# Editing a minibinder against a Tubby C-terminal-like domain-containing protein

The target is a Tubby C-terminal-like domain-containing protein from Asteraceae, or possibly one domain of it.

Target sequence: MSSPYASSPCYSSDDDHSSKGTPDRVFKEPEYPVVIVDQKYCSNYPMELMFEKNGKVEDKFKISDEEGNVIFKASKKKSGKRIMVDETDAPVISFTTKHITMHRRRQAYKGDPHEHHRLFTVKKTRGFKSLRYDVFMTSNMTESTFNYRVYDNFKDGTSIIMAQDKSTILAKLHTEVTHKKEVKAEEKYSVSLSPNVDKAFVSALLIIREEVRKSRYKGYES

Starting binder sequence: DPDEEFARRLSPEEARLVRKIEAGEPLTEAEAWKLYRVLLQWVLYSPRAREAFRLLARHFRRMARQ

Modelled complex:
């Protein structure tokens, strides 16, 4: 019984990017809704989202569907707190950043009041020639291993979000064609979203990723 | 060449489905899911598969809105 997917290239999740010589891993979508923020954000079919960053006056993010309809927006308030809202400006997720010694930890909370509904924590780590973001759900008290991980590939500008099993794909990020000299002002990313995935969760992870990448490019992060 | 490798690995039926979505021809729900399972494996490697995935997602969106 041979799988038609056995020869597909795969994105190694572990120790190197020289694993192109290893057999392909078969990727799959989540079998059941991965509800993080709200079930209404889970569709039972694959989606394509557009993630846009506008860094002109303030860091602003916009997430839209393939028809251009705005799904989420995120910006910083005067307090410095970032909030992602839906198309009606209702709060969906709020973000905090903690600076513990040499690591920045980003925490995401449901809605605006974050003291009661922490959803997950993100910790940046570094792999060989790659950047990784470990995601720990609040129910994961020991944090002995991550629940999800974002894998950045520095060379081709792609990213993949996987569950701990290294086979279940939540989303794949691909940088769109950038404008000539304005790439630092406006960036667009196409997001291939698996079925059953909470798109608010993925959107929040991408916002966190962009904030961390911005700091790295500008030398803010040691 | 990742697009050539992608094309070479497709069965005749899978190749037909890729051509259908690329041409804008309608797919049945069963065909759309069959194509999705193929494309999921290739979207990070083949620009052709990645574009086909985008078209397929739009197709699923239209089906869901009925």
């Amino acid at each position: 019984m041979s799988s038609p997917y056995a020869s597909s290239p795969c994105y190694s999740s572990d120790d190197d990017h020289s694993s192109k010589g290893t057999p392909d891993r078969v990727f799959k979508e989540p079998e059941y809704p991965v509800v993080i923020v709200d079930q209404k954000y889970c569709s039972n079919y694959p989606m394509e989202l557009m993630f846009e960053k506008n860094g002109k006056v303030e860091d602003k993010f916009k997430i839209s569907d393939e028809e251009g309809n705005v799904i989420f927006k995120a910006s910083k308030k005067k307090s410095g707190k970032r909030i992602m809202v839906d198309e009606t400006d209702a709060p969906v997720i709020s973000f905090t950043t903690k600076h513990i010694t040499m690591h920045r930890r980003r925490q995401a909370y449901k809605g605006d009041p974050h003291e009661h509904h922490r959803l997950f924590t993100v910790k940046k780590t570094r792999g060989f020639k790659s950047l990784r973001y470990d995601v720990f759900m609040t129910s994961n008290m020991t944090e002995s291993t991550f629940n999800y991980r974002v894998y950045d590939n520095f060379k081709d500008g792609t990213s993949i979000i996987m569950a701990q099993d290294k086979s279940t794909i939540l989303a794949k990020l691909h940088t769109e064609v950038t404008h000539k000299k304005e790439v630092k002002a406006e960036e667009k990313y196409s997001v291939s979203l698996s079925p059953n995935v909470d798109k608010a969760f993925v959107s929040a992870l991408l916002i966190i990723r962009e904030e961390v990448r911005k700091s790295r490019y500008k030398g803010y992060e040691s | 060449d990742p697009d050539e490798e992608f094309a070479r690995r497709l069965s005749p039926e899978e190749a037909r489905l890729v051509r259908k979505i690329e041409a804008g021809e309608p797919l049945t729900e069963a065909e759309a899911w069959k194509l999705y399972r193929v494309l999921l494996q290739w979207v990070l490697y083949s620009p052709r598969a990645r574009e086909a995935f985008r078209l397929l997602a739009r197709h699923f969106r239209r089906m869901a809105r009925q």

All structures and outcomes here are computed predictions rather than measurements, and real binding may differ.

Design 1. The edit W42H replaces a tryptophan in helix 3 of the starting binder that makes no steady contact with the target. It is predicted to be neutral for binding. The histidine finds no lasting partner either, which suggests that the interface makes little use of either ring. The starting binder remains the running best.

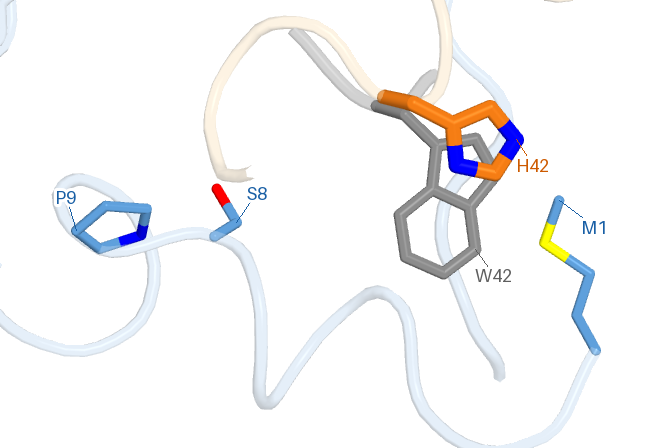
W42H is shown with target M1, S8 and P9, with the old side chain in gray, the new one in orange and target residues in blue. Only one of the repeated predictions is pictured each time, with dashes for its possible hydrogen bonds; only those that persist from model to model count as bonds in the text.

Design 2. F60R puts arginine in place of a helix 4 phenylalanine that rests against target Y45 and P46. Once this edit is made, the modelled interaction is severely undermined. The arginine keeps only the Y45 contact, and binder W33 also comes away from both target residues, among other changes. The phenyl ring probably holds together a cluster of nonpolar rings that a flexible, charged side chain cannot support. The edit is dropped.

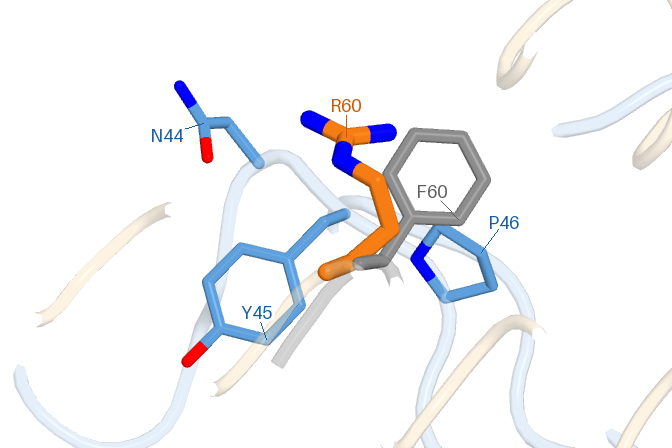
F60R is shown beside target N44, Y45 and P46.

Design 3. A23R changes a helix 2 alanine that has no regular partner on the target. The variant's affinity is estimated to be higher than that of the running best. The arginine has no such partner either, although binder L44 now reaches target T158. Any effect is presumably indirect, and the contacts do not establish a cause. A23R is carried forward in the new running best.

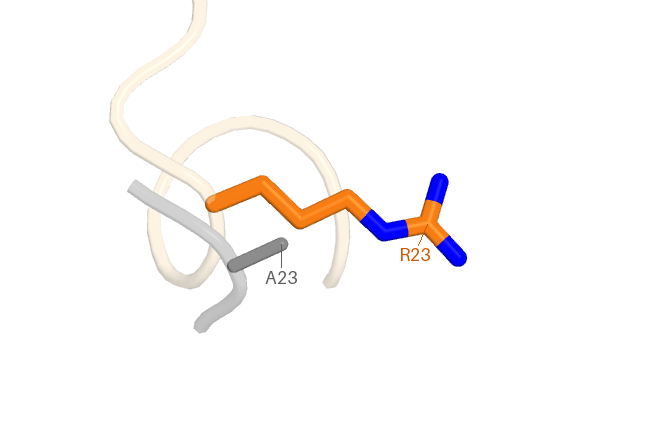
A23R is shown with no target residue near enough to draw.

Design 4. L44F enlarges a binder loop leucine that lies against target T158, I160 and K172. With this edit, the complex is predicted to form less readily. The phenylalanine keeps those neighbors and adds target S159 and H174, while binder R61 loses its salt bridge to target D65. The ring may fit here only at a cost elsewhere, so touching more of the target need not help. Leucine stays.

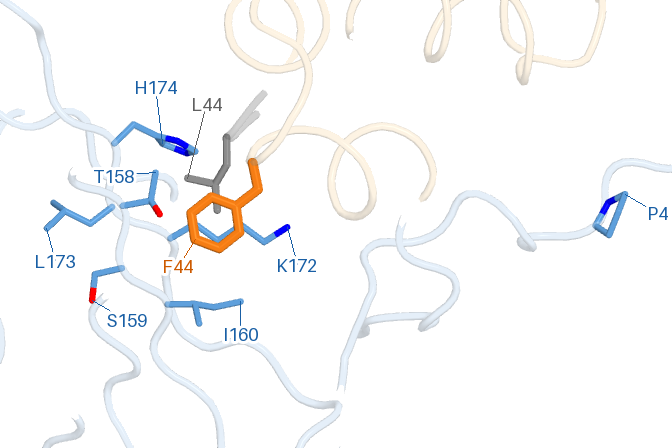
L44F is shown among target residues including T158, S159, I160, K172 and H174.

Design 5. V43Q makes the neighboring loop position polar, replacing a valine that touches target K172. Predicted affinity stays about the same. The glutamine still touches K172 and adds a hydrogen bond to target S192. Binder R50 and R58 gain salt bridges to target E48 and E66, respectively, but the bridge from binder R61 to target D65 disappears, along with some packing. Gains and losses plausibly cancel, and the edit is not kept.

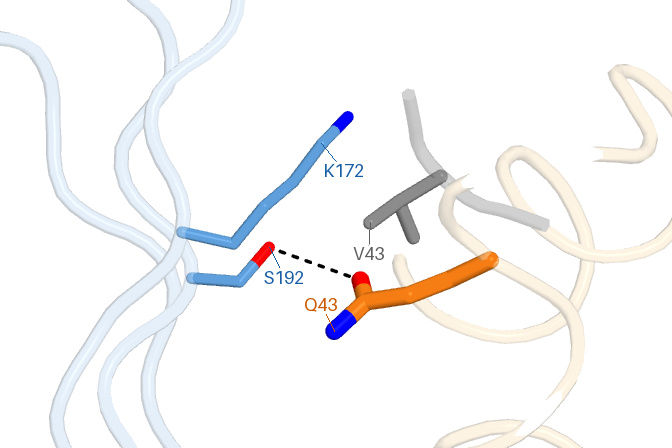
V43Q is shown with target K172 and S192.

Design 6. Two edits come together, R37K in helix 3 and R54N in helix 4. In the running best, R37 forms a salt bridge with target E29, and R54 lies against target E48. Relative to that design, the pair is expected to bind far worse. The lysine preserves the bridge, and the asparagine keeps the E48 contact while hydrogen bonding to target S192. However, binder L40 loses its backbone hydrogen bond to target K172, and binder L44 leaves target T158. These losses may matter, but neither edit can be blamed alone. Both are discarded.

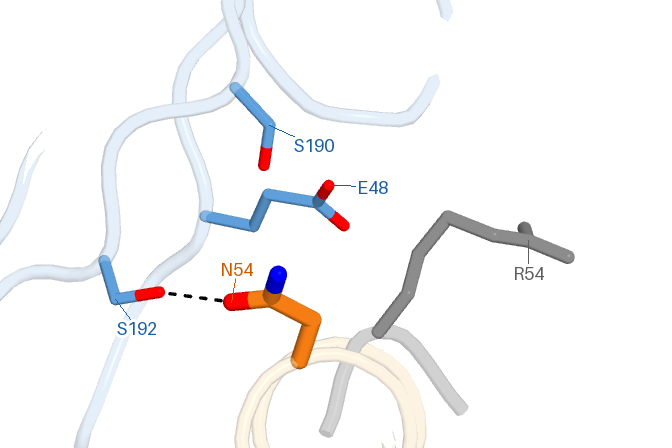
R54N is shown with target E48, S190 and S192.

Design 7. R37E and F60D introduce two acidic side chains, replacing the arginine paired with target E29 and the phenylalanine on target Y45 and P46. The combination is predicted to be highly unfavorable for binding. The binder cannot be placed reliably on the target, so its new contacts are unknown. Glutamate could repel E29, and aspartate is a poor substitute for a ring on a nonpolar patch, but their effects cannot be separated. Neither edit is kept.

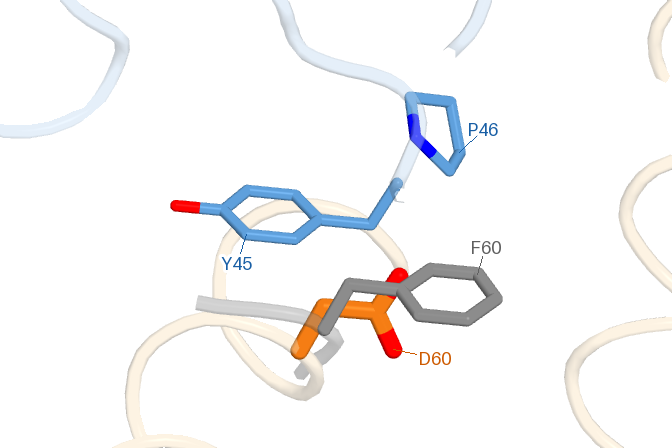
F60D is shown near target Y45 and P46, with the variant laid onto the earlier design's pose.

Design 8. R58N shortens a helix 4 arginine that lies along target E66 and hydrogen bonds to its backbone. Once the edit is made, the computed interaction is greatly weakened. The asparagine still hydrogen bonds to E66, but the packing and the backbone bond are gone. Binder L40, L44 and R61 also lose interactions with target K172, T158 and D65, respectively. Arginine's reach, and perhaps its charge beside this acidic stretch, seems to help seat the binder. R58 stays.

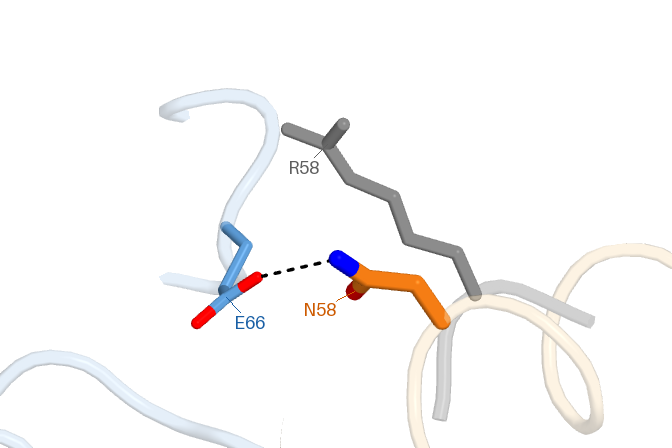
R58N is shown next to target E66.

Design 9. R61H alters the arginine one turn further along helix 4, which touches target Y45 and forms salt bridges with target D65 and E66. The variant's affinity is estimated to be lower than that of the running best. The histidine rests against target E67 and makes neither bridge. Being shorter and mostly uncharged at neutral pH, it is probably a poorer match for these carboxylates. The edit is set aside.

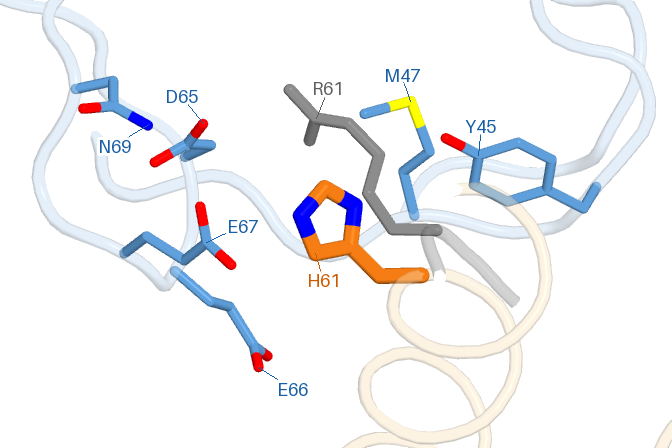
R61H is shown among target residues including Y45, D65, E66 and E67.

Design 10. W33Q replaces a helix 3 tryptophan that spans target N44, Y45, P46 and P195. With this edit, the complex is predicted to form much less readily. The glutamine holds no steady contact with the target. The broad indole ring likely bridges these two target loops in a way that a smaller, polar amide cannot. Tryptophan is retained.

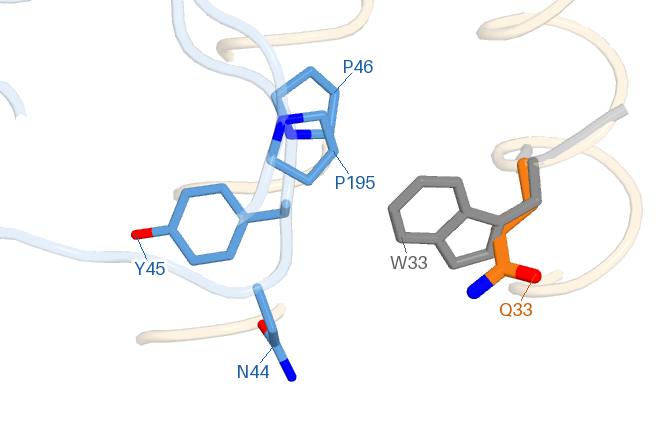
W33Q is shown with target N44, Y45, P46 and P195.

Design 11. R58V returns to the arginine that contacts target E66 and its backbone, this time with a small nonpolar replacement. Predicted affinity goes down sharply. The valine touches E66 without hydrogen bonding to it, and the binder shifts on the target. Since both asparagine and valine fare badly, the position probably depends on arginine's combination of length, charge and hydrogen bond donors. The running best is unchanged.

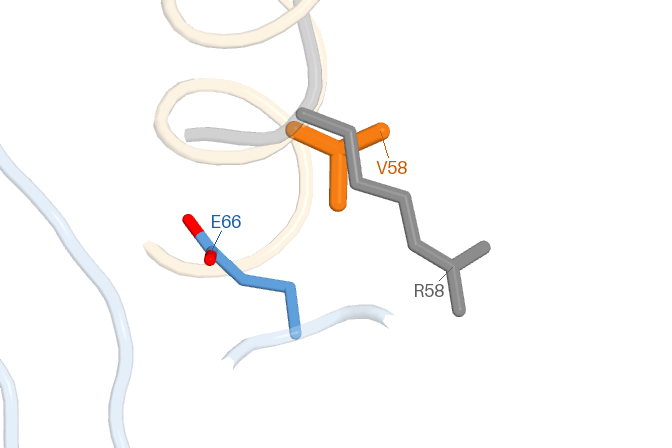
R58V is shown beside target E66.

Design 12. L44V trims the loop leucine that sits on target T158, I160 and K172. Relative to the running best, it is expected to bind worse. The valine keeps I160 and K172 and gains a backbone hydrogen bond to the latter, but no longer reaches T158. Taken with L44F, this suggests that leucine's size and shape suit the site better than a larger or smaller hydrophobic group. The edit is dropped.

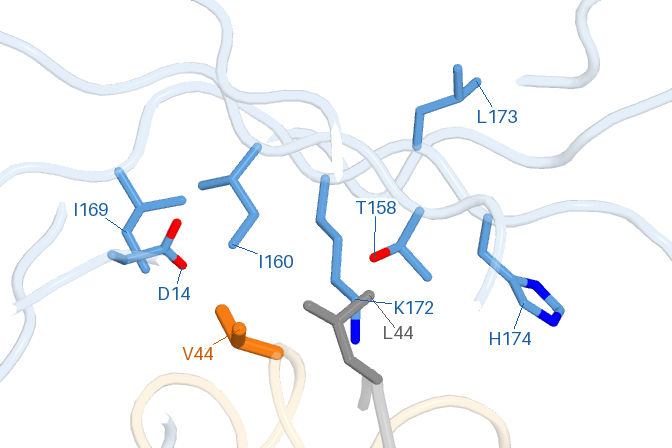
L44V is shown among target residues including T158, I160 and K172.

Design 13. Q41E gives a negative charge to a helix 3 position where glutamine touches target P23 and F27 and hydrogen bonds to the F27 backbone. The edit is predicted to be favorable for binding. The glutamate only grazes target P23, D24, R25 and K172. Meanwhile, binder F53, A57 and R61 gain contacts with target E48, E66 and E67, respectively, and binder W33 leaves target N44. Releasing F27 may let helix 4 settle more closely, though the local contacts offer no clear explanation. Q41E joins A23R in the running best.

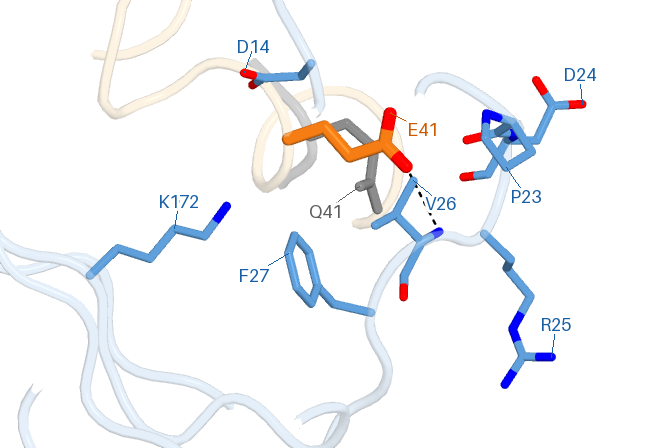
Q41E is shown among target residues including P23, D24, R25, F27 and K172.

Design 14. K34R exchanges one positive side chain for another in helix 3, where the lysine has no lasting target contact. Once it is made, the modelled interaction is about as strong as in the running best. The arginine does not engage the target either, and with the charge conserved there is probably little to distinguish them. Lysine stays.

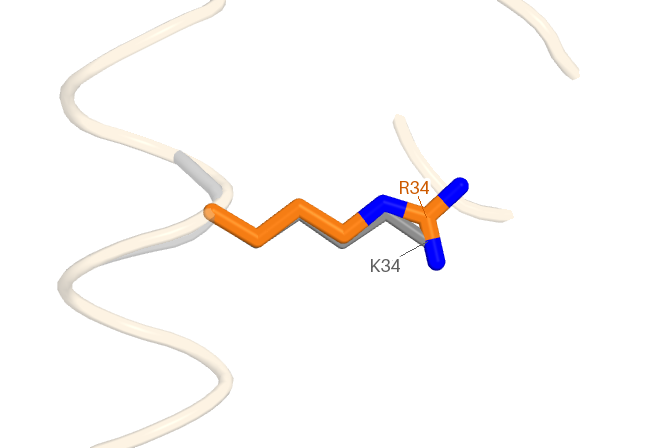
K34R is shown with the old binder laid onto the new pose and no target residue near enough to draw.

Design 15. P26E replaces a binder loop proline that makes no consistent contact with the target. The variant's affinity is estimated to be close to that of the running best. The glutamate also lacks a partner, so its charge and extra flexibility likely lie too far from the interface to matter. The edit is not carried forward.

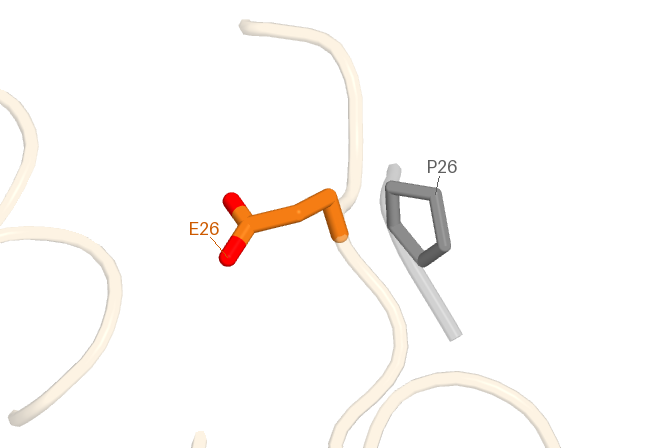
P26E is shown with no target residue in drawing range.

Design 16. L40W in helix 3 is paired with E51R in helix 4. The leucine touches target K172 and makes a backbone hydrogen bond to it, while the glutamate has no steady target contact. With both edits, the complex is predicted to form more readily. The tryptophan keeps both K172 interactions and spreads over target I169, A171, S192, L193 and S194, whereas R51 finds no lasting partner. The binder shifts, so that its Y36 hydrogen bonds to target E29, its R54 forms a salt bridge with target E48, and its L44 leaves target I160. Broader packing by the indole is a plausible cause, but the charge reversal at position 51 could contribute, and neither edit is tested alone. Both are kept.

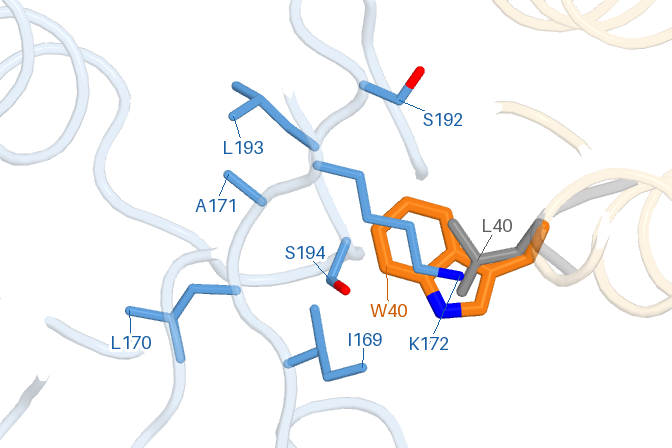
L40W is shown among target residues including I169, A171, K172, S192, L193 and S194.

The best design overall is design 16, which carries A23R, L40W, Q41E and E51R and is predicted to bind far better than the starting binder, with a confidently modelled interface.

Final binder sequence: DPDEEFARRLSPEEARLVRKIERGEPLTEAEAWKLYRVLWEWVLYSPRARRAFRLLARHFRRMARQ

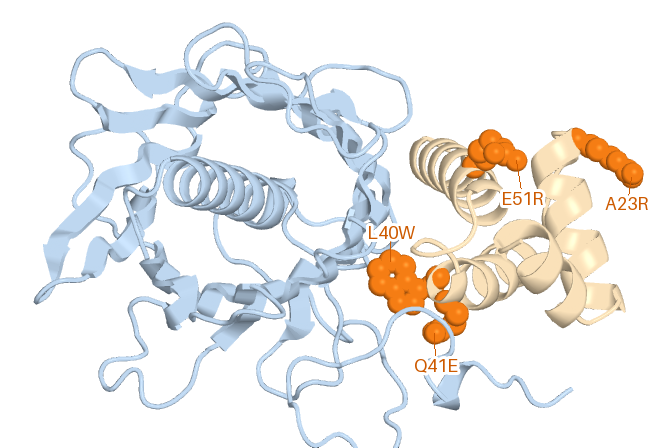
The whole final complex is shown with the target in pale blue, the binder in pale orange and the side chains that differ from the start as orange spheres.

Against this target, the predictions favor aromatic side chains on the patch around target Y45 and P46. Binder W33 and F60 cover it, with Y36 alongside, and W33 and Y36 also reach target P195. On the target strands around K172 and S192, the favored design has a broad tryptophan at binder position 40, supported only in combination with E51R, and a medium-sized leucine at 44.

The predictions also favor long, positive side chains facing the target's acidic D65, E66 and E67. Binder R58 and R61 both outperform the replacements tried, while R65 makes a further salt bridge whose value is untested. Arginine at binder position 23 and glutamate at 41 are preferred too, for less evident reasons, and the edits tried at 26, 34, 42 and 43 make little difference.

The changes to avoid, by these predictions, are polar or charged replacements for binder W33 and F60, shorter uncharged residues at 58 and 61, and a larger or smaller side chain at 44. Binder R37 and R54, which face target E29 and E48, are also best left as arginines, although that evidence comes only from paired edits.